# Binder design against a hemerythrin domain-containing protein

The target is a hemerythrin domain-containing protein from Actinomycetes.

Target sequence: MTDTDSALVTDITDLILHEHEDFRRRFVELWDLRHSGEPAALAAAWQPLADLLEVHASAEEEIFYPVLLTKGSDAATEETDDAVGDHNEIRDAIRAASGLETGSDPWWQAVLECRKANDEHLAEEEREGIPDFREHSDDALRSSLGARWVAFHVEHRAARGISGQDIDPEEYVAENS

Starting minibinder, 63 residues: MIIVSYKIIDAFLSFVRGDISLKEFYEKSKDHRDELKKFFEYISKFAKDHDTIEELYDIFIKR

Backbone model:
Amino acid sequence: MTDTDSALVTDITDLILHEHEDFRRRFVELWDLRHSGEPAALAAAWQPLADLLEVHASAEEEIFYPVLLTKGSDAATEETDDAVGDHNEIRDAIRAASGLETGSDPWWQAVLECRKANDEHLAEEEREGIPDFREHSDDALRSSLGARWVAFHVEHRAARGISGQDIDPEEYVAENS
Amino acid sequence: MIIVSYKIIDAFLSFVRGDISLKEFYEKSKDHRDELKKFFEYISKFAKDHDTIEELYDIFIKR
């Protein structure tokens, strides 16, 4: 198998799925540091992961879910409401960790709550929202949204400009429907 | 529109995040200059951080 794939599309759903796998890997690597990691090493692994989680959630809310609500199935409203709720759980856990001493037991509790919320969210999105989106969009649309996705990551690198505040899922759906 | 492979996008985002150096990004992407040119032009339509994209365009495409 070659490293080049001339058939690859800058498909927003492929970018999302790759980021999901990156999160899984980063949480495993962070957990591996639980016995030997100094606070600085833990922070060096955690902070970029937390930043990426925040940017990822915001990118989905700015780019992915508005289009799902417009083009998706009758289930798109519930899929989006659930996803925004999941994003809030992830944001809440990140915020809790930021107020705690890195490496302390309460800090680890917050980090593991983030991982748990994220794992559930990723599985649900991969099972429901992403297939729904793929079924109701064409390659050209998904490719153009992929470009927007990359640009969003450039603009908000290291989570700059991302508030991290909860969003009311019902209001979000109403505003984007 | 030219579709950019995920390998190049991953390298670019890794550079933007500070995970790899500018030199590493160049080495991973140097055989894809035409693809990169279209990519930078296209994403610049959506990015508010024009300084970063313009610098990369000058480094990798203009030179």

All structures and binding effects described here are computed rather than measured.

## Round 1: p.Asp49Phe

Asp49, in a binder loop, forms salt bridges with target Arg157 and Arg160. Introduced into the binder, p.Asp49Phe gives a predicted affinity that is essentially conserved. The ring rests against target Ala151 and Val154, so nonpolar contact may offset the lost ion pairs. The starting design remains the current lead.

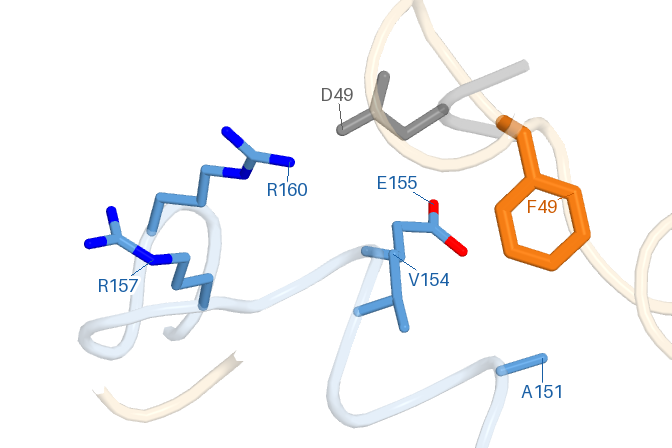
The p.Asp49Phe swap, with the old side chain gray, the new one orange, and target Ala151, Val154, Glu155, Arg157 and Arg160 blue. Here and below, any dashes link polar atoms that lie close in one sampled model; only those that persist from model to model count as bonds in the text.

## Round 2: p.Val16Glu

Val16, in binder helix 1, lies against target Val154 and Arg157. The swap p.Val16Glu is predicted to impair binding severely, and is dropped. Glutamate still reaches Val154 and forms a salt bridge with Arg157, but this may not repay the cost of stripping water from a carboxylate beside a nonpolar surface.

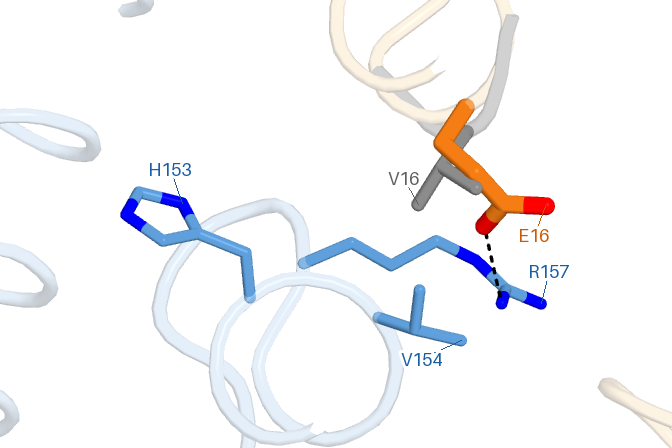
The p.Val16Glu swap beside target His153, Val154 and Arg157.

## Round 3: p.Val16Phe

The same binder valine, next to target Val154 and Arg157, now becomes aromatic. Model output for p.Val16Phe is impaired binding to the target. Phenylalanine keeps both partners, and binder Glu55 and Leu56 join the interface. The contacts do not explain the loss, though the ring may be too bulky here. Valine stays.

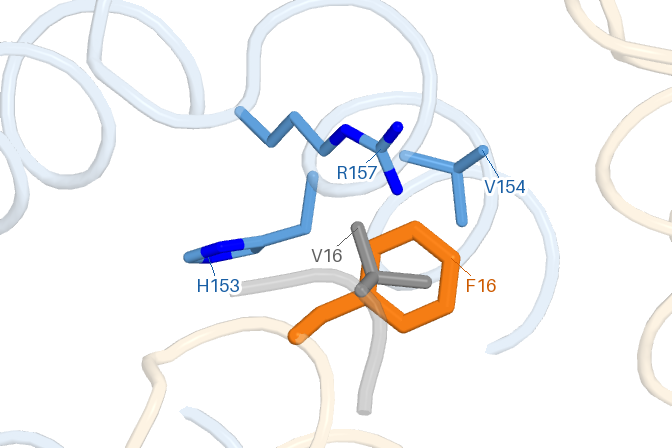
The p.Val16Phe swap with target His153, Val154 and Arg157.

## Round 4: p.Tyr42Glu

Tyr42, in binder helix 3, touches target Ala147. Our model suggests that p.Tyr42Glu enhances recognition of the target. Glutamate lies against target Val9 instead, while binder Met1 and Ile2 gain backbone hydrogen bonds with target Asp3 and Ser6, respectively. Replacing the ring with a flexible polar chain may let the two N-terminal segments pair more fully. This variant becomes the current lead.

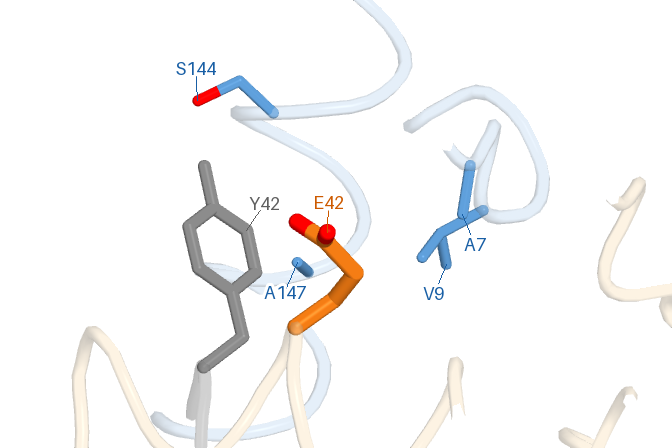
The p.Tyr42Glu swap among target Ala7, Val9, Ser144 and Ala147.

## Round 5: p.Ile2Val/p.Ile9Tyr

Ile2, in the binder's N-terminal loop, pairs through its backbone with target Ser6 and Leu8, while Ile9 in helix 1 touches target Thr10. One would expect the p.Ile2Val/p.Ile9Tyr variant to bind far more weakly than the current lead.

The binder shifts, and its Val2 pairs with target Thr10. The tyrosine meets target Leu15, His18 and Val150 and hydrogen-bonds to target Glu19. Its bulk may push the backbones out of register, although the two swaps cannot be judged separately. Neither is kept.

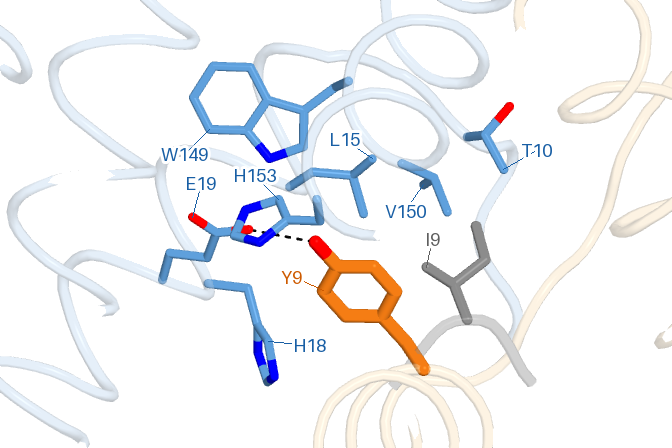
The p.Ile9Tyr swap with target Thr10, Leu15, His18, Glu19 and Val150.

## Round 6: p.Ile9Leu

Binder Ile9, the neighbor of target Thr10, now changes alone. When p.Ile9Leu is evaluated for its effect on binding, the prediction is unfavorable. Leucine adds contact with target Leu15, but the backbone hydrogen bonds to target Asp3 and Ser6 disappear. Moving the side-chain branch outward may disturb the N-terminal pairing. The swap is discarded.

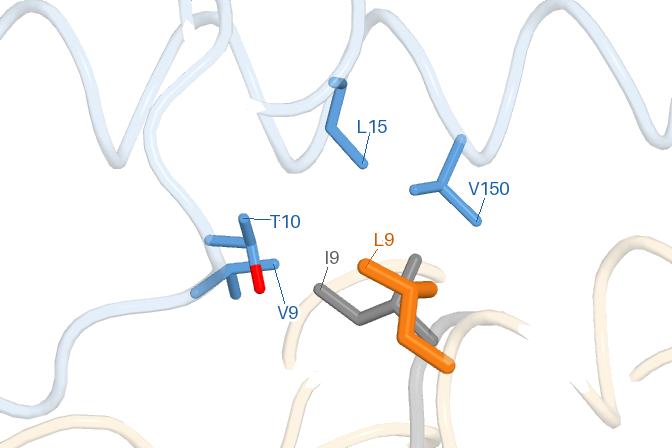
The p.Ile9Leu swap beside target Val9, Thr10, Leu15 and Val150.

## Round 7: p.Ile43Ala

Ile43, in binder helix 3, sits against target Ala147 and Val150. Introduced into the binder, p.Ile43Ala gives a computed affinity that is compromised. Alanine only grazes target Ala147 and Ala151, and the binder moves, gaining a salt bridge to target Asp22 but losing backbone bonds to target Asp3 and Ser6. A methyl group is probably too small to seat the helix, and isoleucine stays.

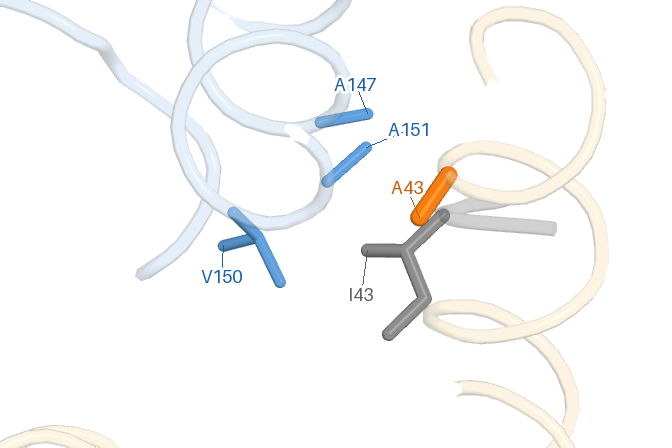
The p.Ile43Ala swap facing target Ala147, Val150 and Ala151.

## Round 8: p.Ile9Val

Binder Ile9, still against target Thr10, is shortened by one carbon. The swap p.Ile9Val is predicted to improve binding. Valine makes only light contact with target Val9, Thr10, Leu15 and Val150. Elsewhere, binder Lys38 gains a hydrogen bond to the backbone of target Asp5, and binder Phe39 meets target Val9. The smaller side chain may leave the target's N-terminal segment room to settle. It joins p.Tyr42Glu in the current lead.

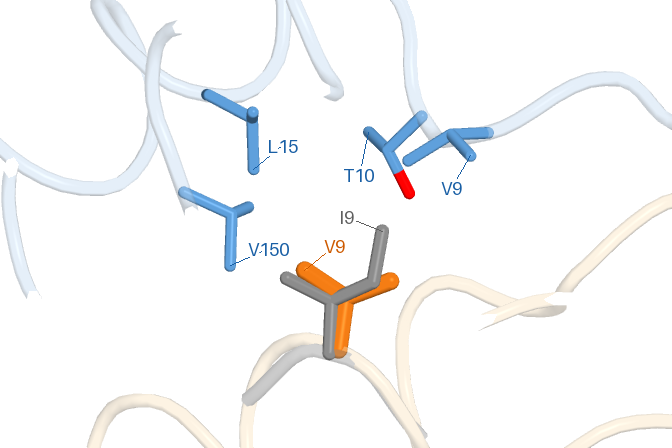
The p.Ile9Val swap beside target Val9, Thr10, Leu15 and Val150.

## Round 9: p.Ile43Val/p.Lys48Val

Binder Ile43 touches target Ala147 and Val150, and binder loop residue Lys48 lies along target Glu155. Model output for p.Ile43Val/p.Lys48Val is essentially unaltered binding. The new Val43 meets target Val150 and Ala151, while Val48 keeps the lysine's partner. Valine seems to supply bulk at position 43 that alanine lacks. The current lead is unchanged.

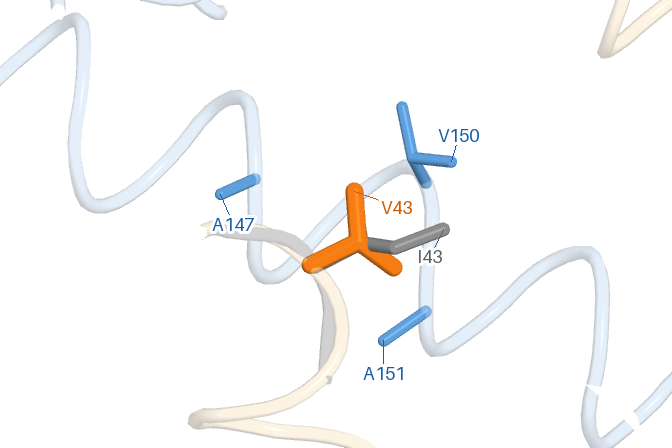
The p.Ile43Val swap facing target Ala147, Val150 and Ala151.

## Round 10: p.Ile2Gln/p.Val16Ala

Binder Ile2 shares backbone hydrogen bonds with target Ser6 and Leu8, and binder Val16 touches target Val154. Our model suggests that p.Ile2Gln/p.Val16Ala greatly hinders recognition of the target. Glutamine loses the pairing and merely brushes target Ala7 and Leu8, while alanine scarcely reaches target Arg157. Separate parts of the interface loosen together, so either swap could be responsible. Both are dropped.

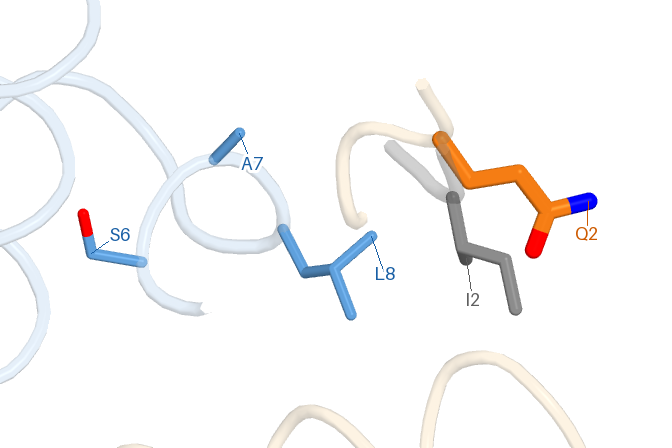
The p.Ile2Gln swap alongside target Ser6, Ala7 and Leu8.

## Round 11: p.Val4Ala

Val4, in the binder's N-terminal loop, pairs with the backbone of target Leu8 and touches target Val9. One would expect the p.Val4Ala variant to bind more weakly than the current lead. Alanine retains only glancing contacts, and binder Met1 and Ile2 also lose interactions. Beta-branched valine favors an extended backbone, which may hold this stretch in register, and it is retained.

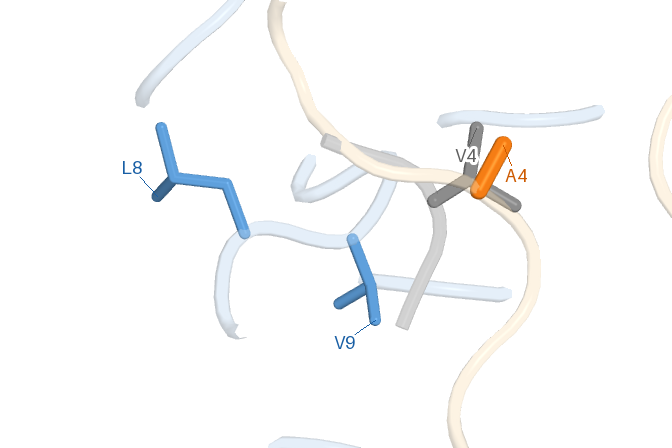
The p.Val4Ala swap next to target Leu8 and Val9.

## Round 12: p.Tyr6Phe

Tyr6, in binder helix 1, contacts target Thr10, Leu15 and His18. When p.Tyr6Phe is evaluated for its effect on binding, the computed call is neutral. The ring stays against Thr10 and His18, and binder Asp10 gains a hydrogen bond to that histidine. The hydroxyl appears dispensable, but the current lead keeps its tyrosine.

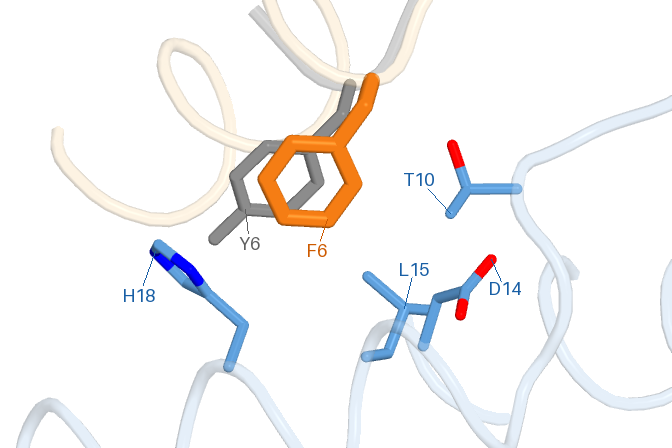
The p.Tyr6Phe swap with target Thr10, Asp14, Leu15 and His18.

## Round 13: p.Phe39Tyr/p.Lys48Glu

Phe39, in binder helix 3, touches target Val9 and Val150, and binder Lys48 adjoins target Glu155. Introduced together, p.Phe39Tyr/p.Lys48Glu gives a predicted affinity that is severely compromised. Tyrosine only skims Val150, while binder Glu48 and Asp49 both sit near the acidic Glu155. Charge repulsion is a plausible cause, as is a hydroxyl in nonpolar surroundings, and this round cannot separate them. Neither swap is kept.

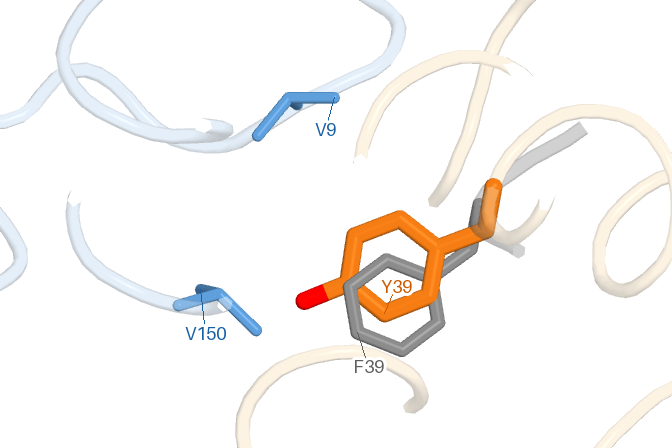
The p.Phe39Tyr swap near target Val9 and Val150.

## Round 14: p.Glu42Ile

Binder Glu42, acquired in round 4, lies against target Val9. The swap p.Glu42Ile is expected to impair binding. Isoleucine touches target Ala7 and Val9, but hydrogen bonds to the backbone of target Asp5 and Leu8 are lost. Like the original tyrosine, it may accommodate the target's N-terminal segment less well than a flexible polar chain does. Glutamate stays.

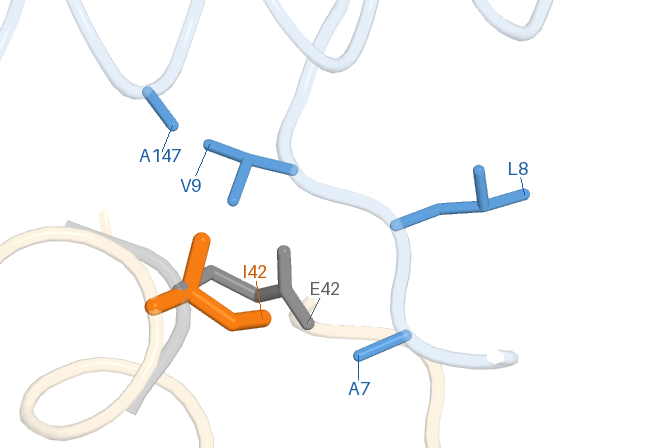
The p.Glu42Ile swap among target Ala7, Leu8, Val9 and Ala147.

## Round 15: p.Phe39Val

Binder Phe39, which spans target Val9 and Val150, now changes alone. Model output for p.Phe39Val is roughly unaltered binding to the target. Valine makes no lasting target contact, while binder Ile43 gains target Ala151. The ring's contacts therefore seem minor or readily replaced. The swap is not carried forward.

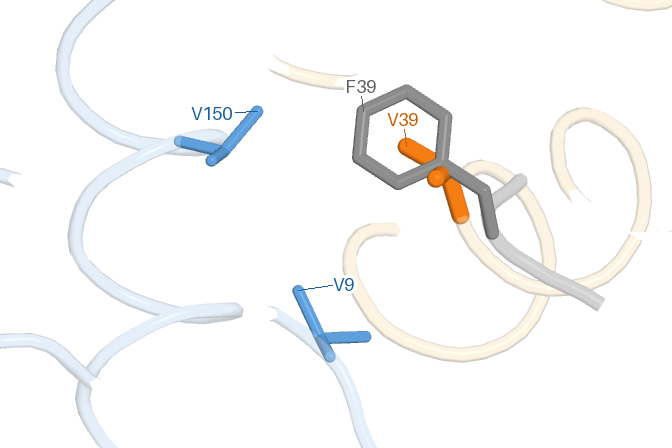
The p.Phe39Val swap near target Val9 and Val150.

## Round 16: p.Phe46His

Phe46, in binder helix 3, covers target Ser144, Ala147 and Arg148. Our model suggests that p.Phe46His has little effect on recognition of the target. Histidine keeps contact with Ala147 and Arg148 and hydrogen-bonds to the backbone of Ser144. Either flat ring apparently suits this partly polar patch. The current lead retains phenylalanine.

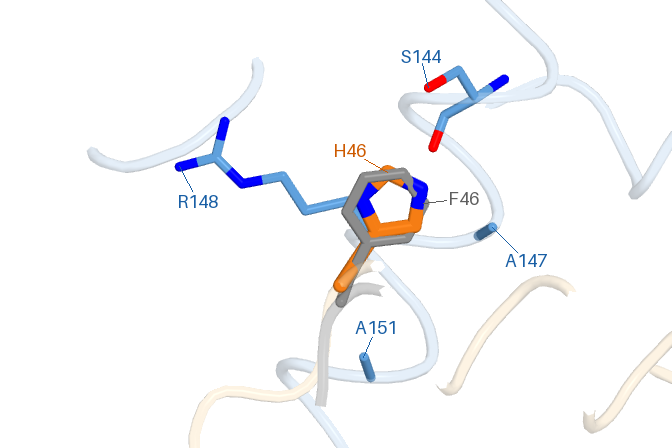
The p.Phe46His swap facing target Ser144, Ala147, Arg148 and Ala151.

## Round 17: p.Val4Phe

Binder Val4, paired with target Leu8 and touching target Val9, is enlarged. One would expect the p.Val4Phe variant to bind far more weakly than the current lead. Phenylalanine forms backbone hydrogen bonds with both residues, but the binder is displaced and its Met1 and Ile2 lose contacts. Taken with the alanine result, this suggests that the wider pairing needs a medium-sized side chain here. Valine stays.

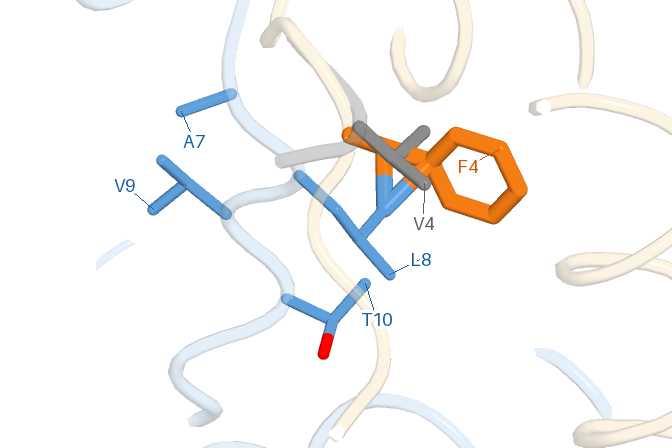
The p.Val4Phe swap alongside target Ala7, Leu8, Val9 and Thr10.

## Round 18: p.Phe12Ala

Phe12, in binder helix 1, rests against target Val150 and Val154. When p.Phe12Ala is evaluated for its effect on binding, the prediction is unfavorable. Alanine has no persistent contact with the target, and hydrogen bonds to target Asp5 and Ser6 also lapse. Removing the ring probably leaves a hydrophobic patch poorly covered. The swap is rejected.

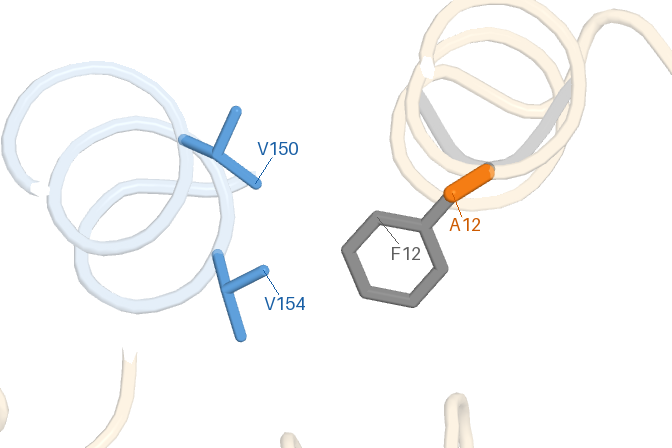
The p.Phe12Ala swap opposite target Val150 and Val154.

## Round 19: p.Val16Ile/p.Ala47Ile

Binder Val16 touches target Val154, while Ala47, in the loop after binder helix 3, only just reaches target Ala151. Introduced into the binder, p.Val16Ile/p.Ala47Ile gives a predicted affinity that is improved.

The new Ile16 contacts target Val154 and Arg157, and Ile47 lies against target Ala151 and Glu155. Binder Glu55 and Leu56 also engage the target, though they do so in the unfavorable round 3 as well. The added nonpolar bulk probably fills space along the target helix, but neither swap can be credited alone. Both enter the current lead.

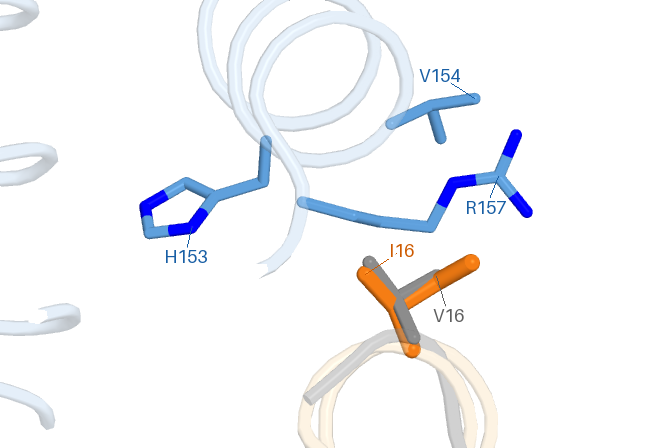
The p.Val16Ile swap beside target His153, Val154 and Arg157.

## The resulting design

The best design overall carries p.Ile9Val/p.Val16Ile/p.Tyr42Glu/p.Ala47Ile. It is predicted to bind far better than the starting design, and its interface is modelled with confidence.

Final sequence: MIIVSYKIVDAFLSFIRGDISLKEFYEKSKDHRDELKKFFEEISKFIKDHDTIEELYDIFIKR

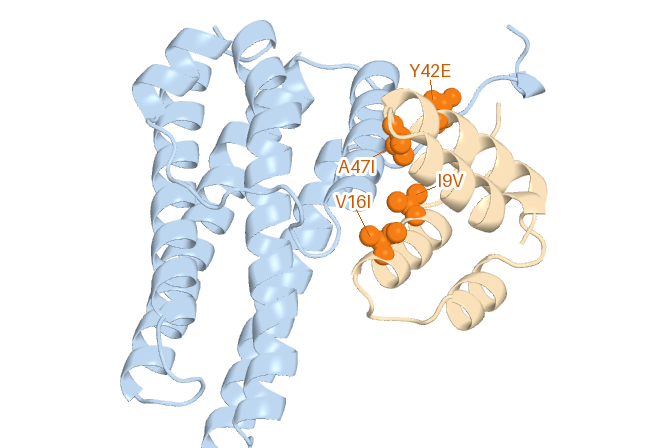
The whole final complex, with the target pale blue, the binder pale orange, and side chains that differ from the start as orange spheres.

## What the target wants from a binder

The predictions favor an extended binder N terminus, in which Met1, Ile2 and Val4 pair with the backbone of target Asp3, Ser6 and Leu8. Many unfavorable variants lose part of this pairing, even when the swap lies elsewhere. On the binder, valine is preferred to alanine or phenylalanine at position 4, small valine to isoleucine or leucine at position 9, and flexible, polar glutamate to tyrosine or isoleucine at position 42.

They also favor close nonpolar coverage of the target helix bearing Ala147, Val150, Ala151 and Val154. The binder supplies this with phenylalanine at position 12, a branched aliphatic residue at 43, a ring at 46, and isoleucines at 16 and 47, the last two supported only as a pair. In the final model, salt bridges from binder Arg17, Asp19 and Glu55 reach target Glu19, Arg26 and Arg157, respectively, though their individual value is untested.

The binder has some predicted latitude, accepting phenylalanine at position 6 or 49, valine at 39 and histidine at 46. The predictions disfavor trimming positions 4, 12 or 43 to alanine, placing a large ring at 4 or 16, and putting glutamate at 16, even though it forms a salt bridge. Tyrosine at 9 and an acid at 48, near target Glu155, are also suspect, although each appears only in a double swap.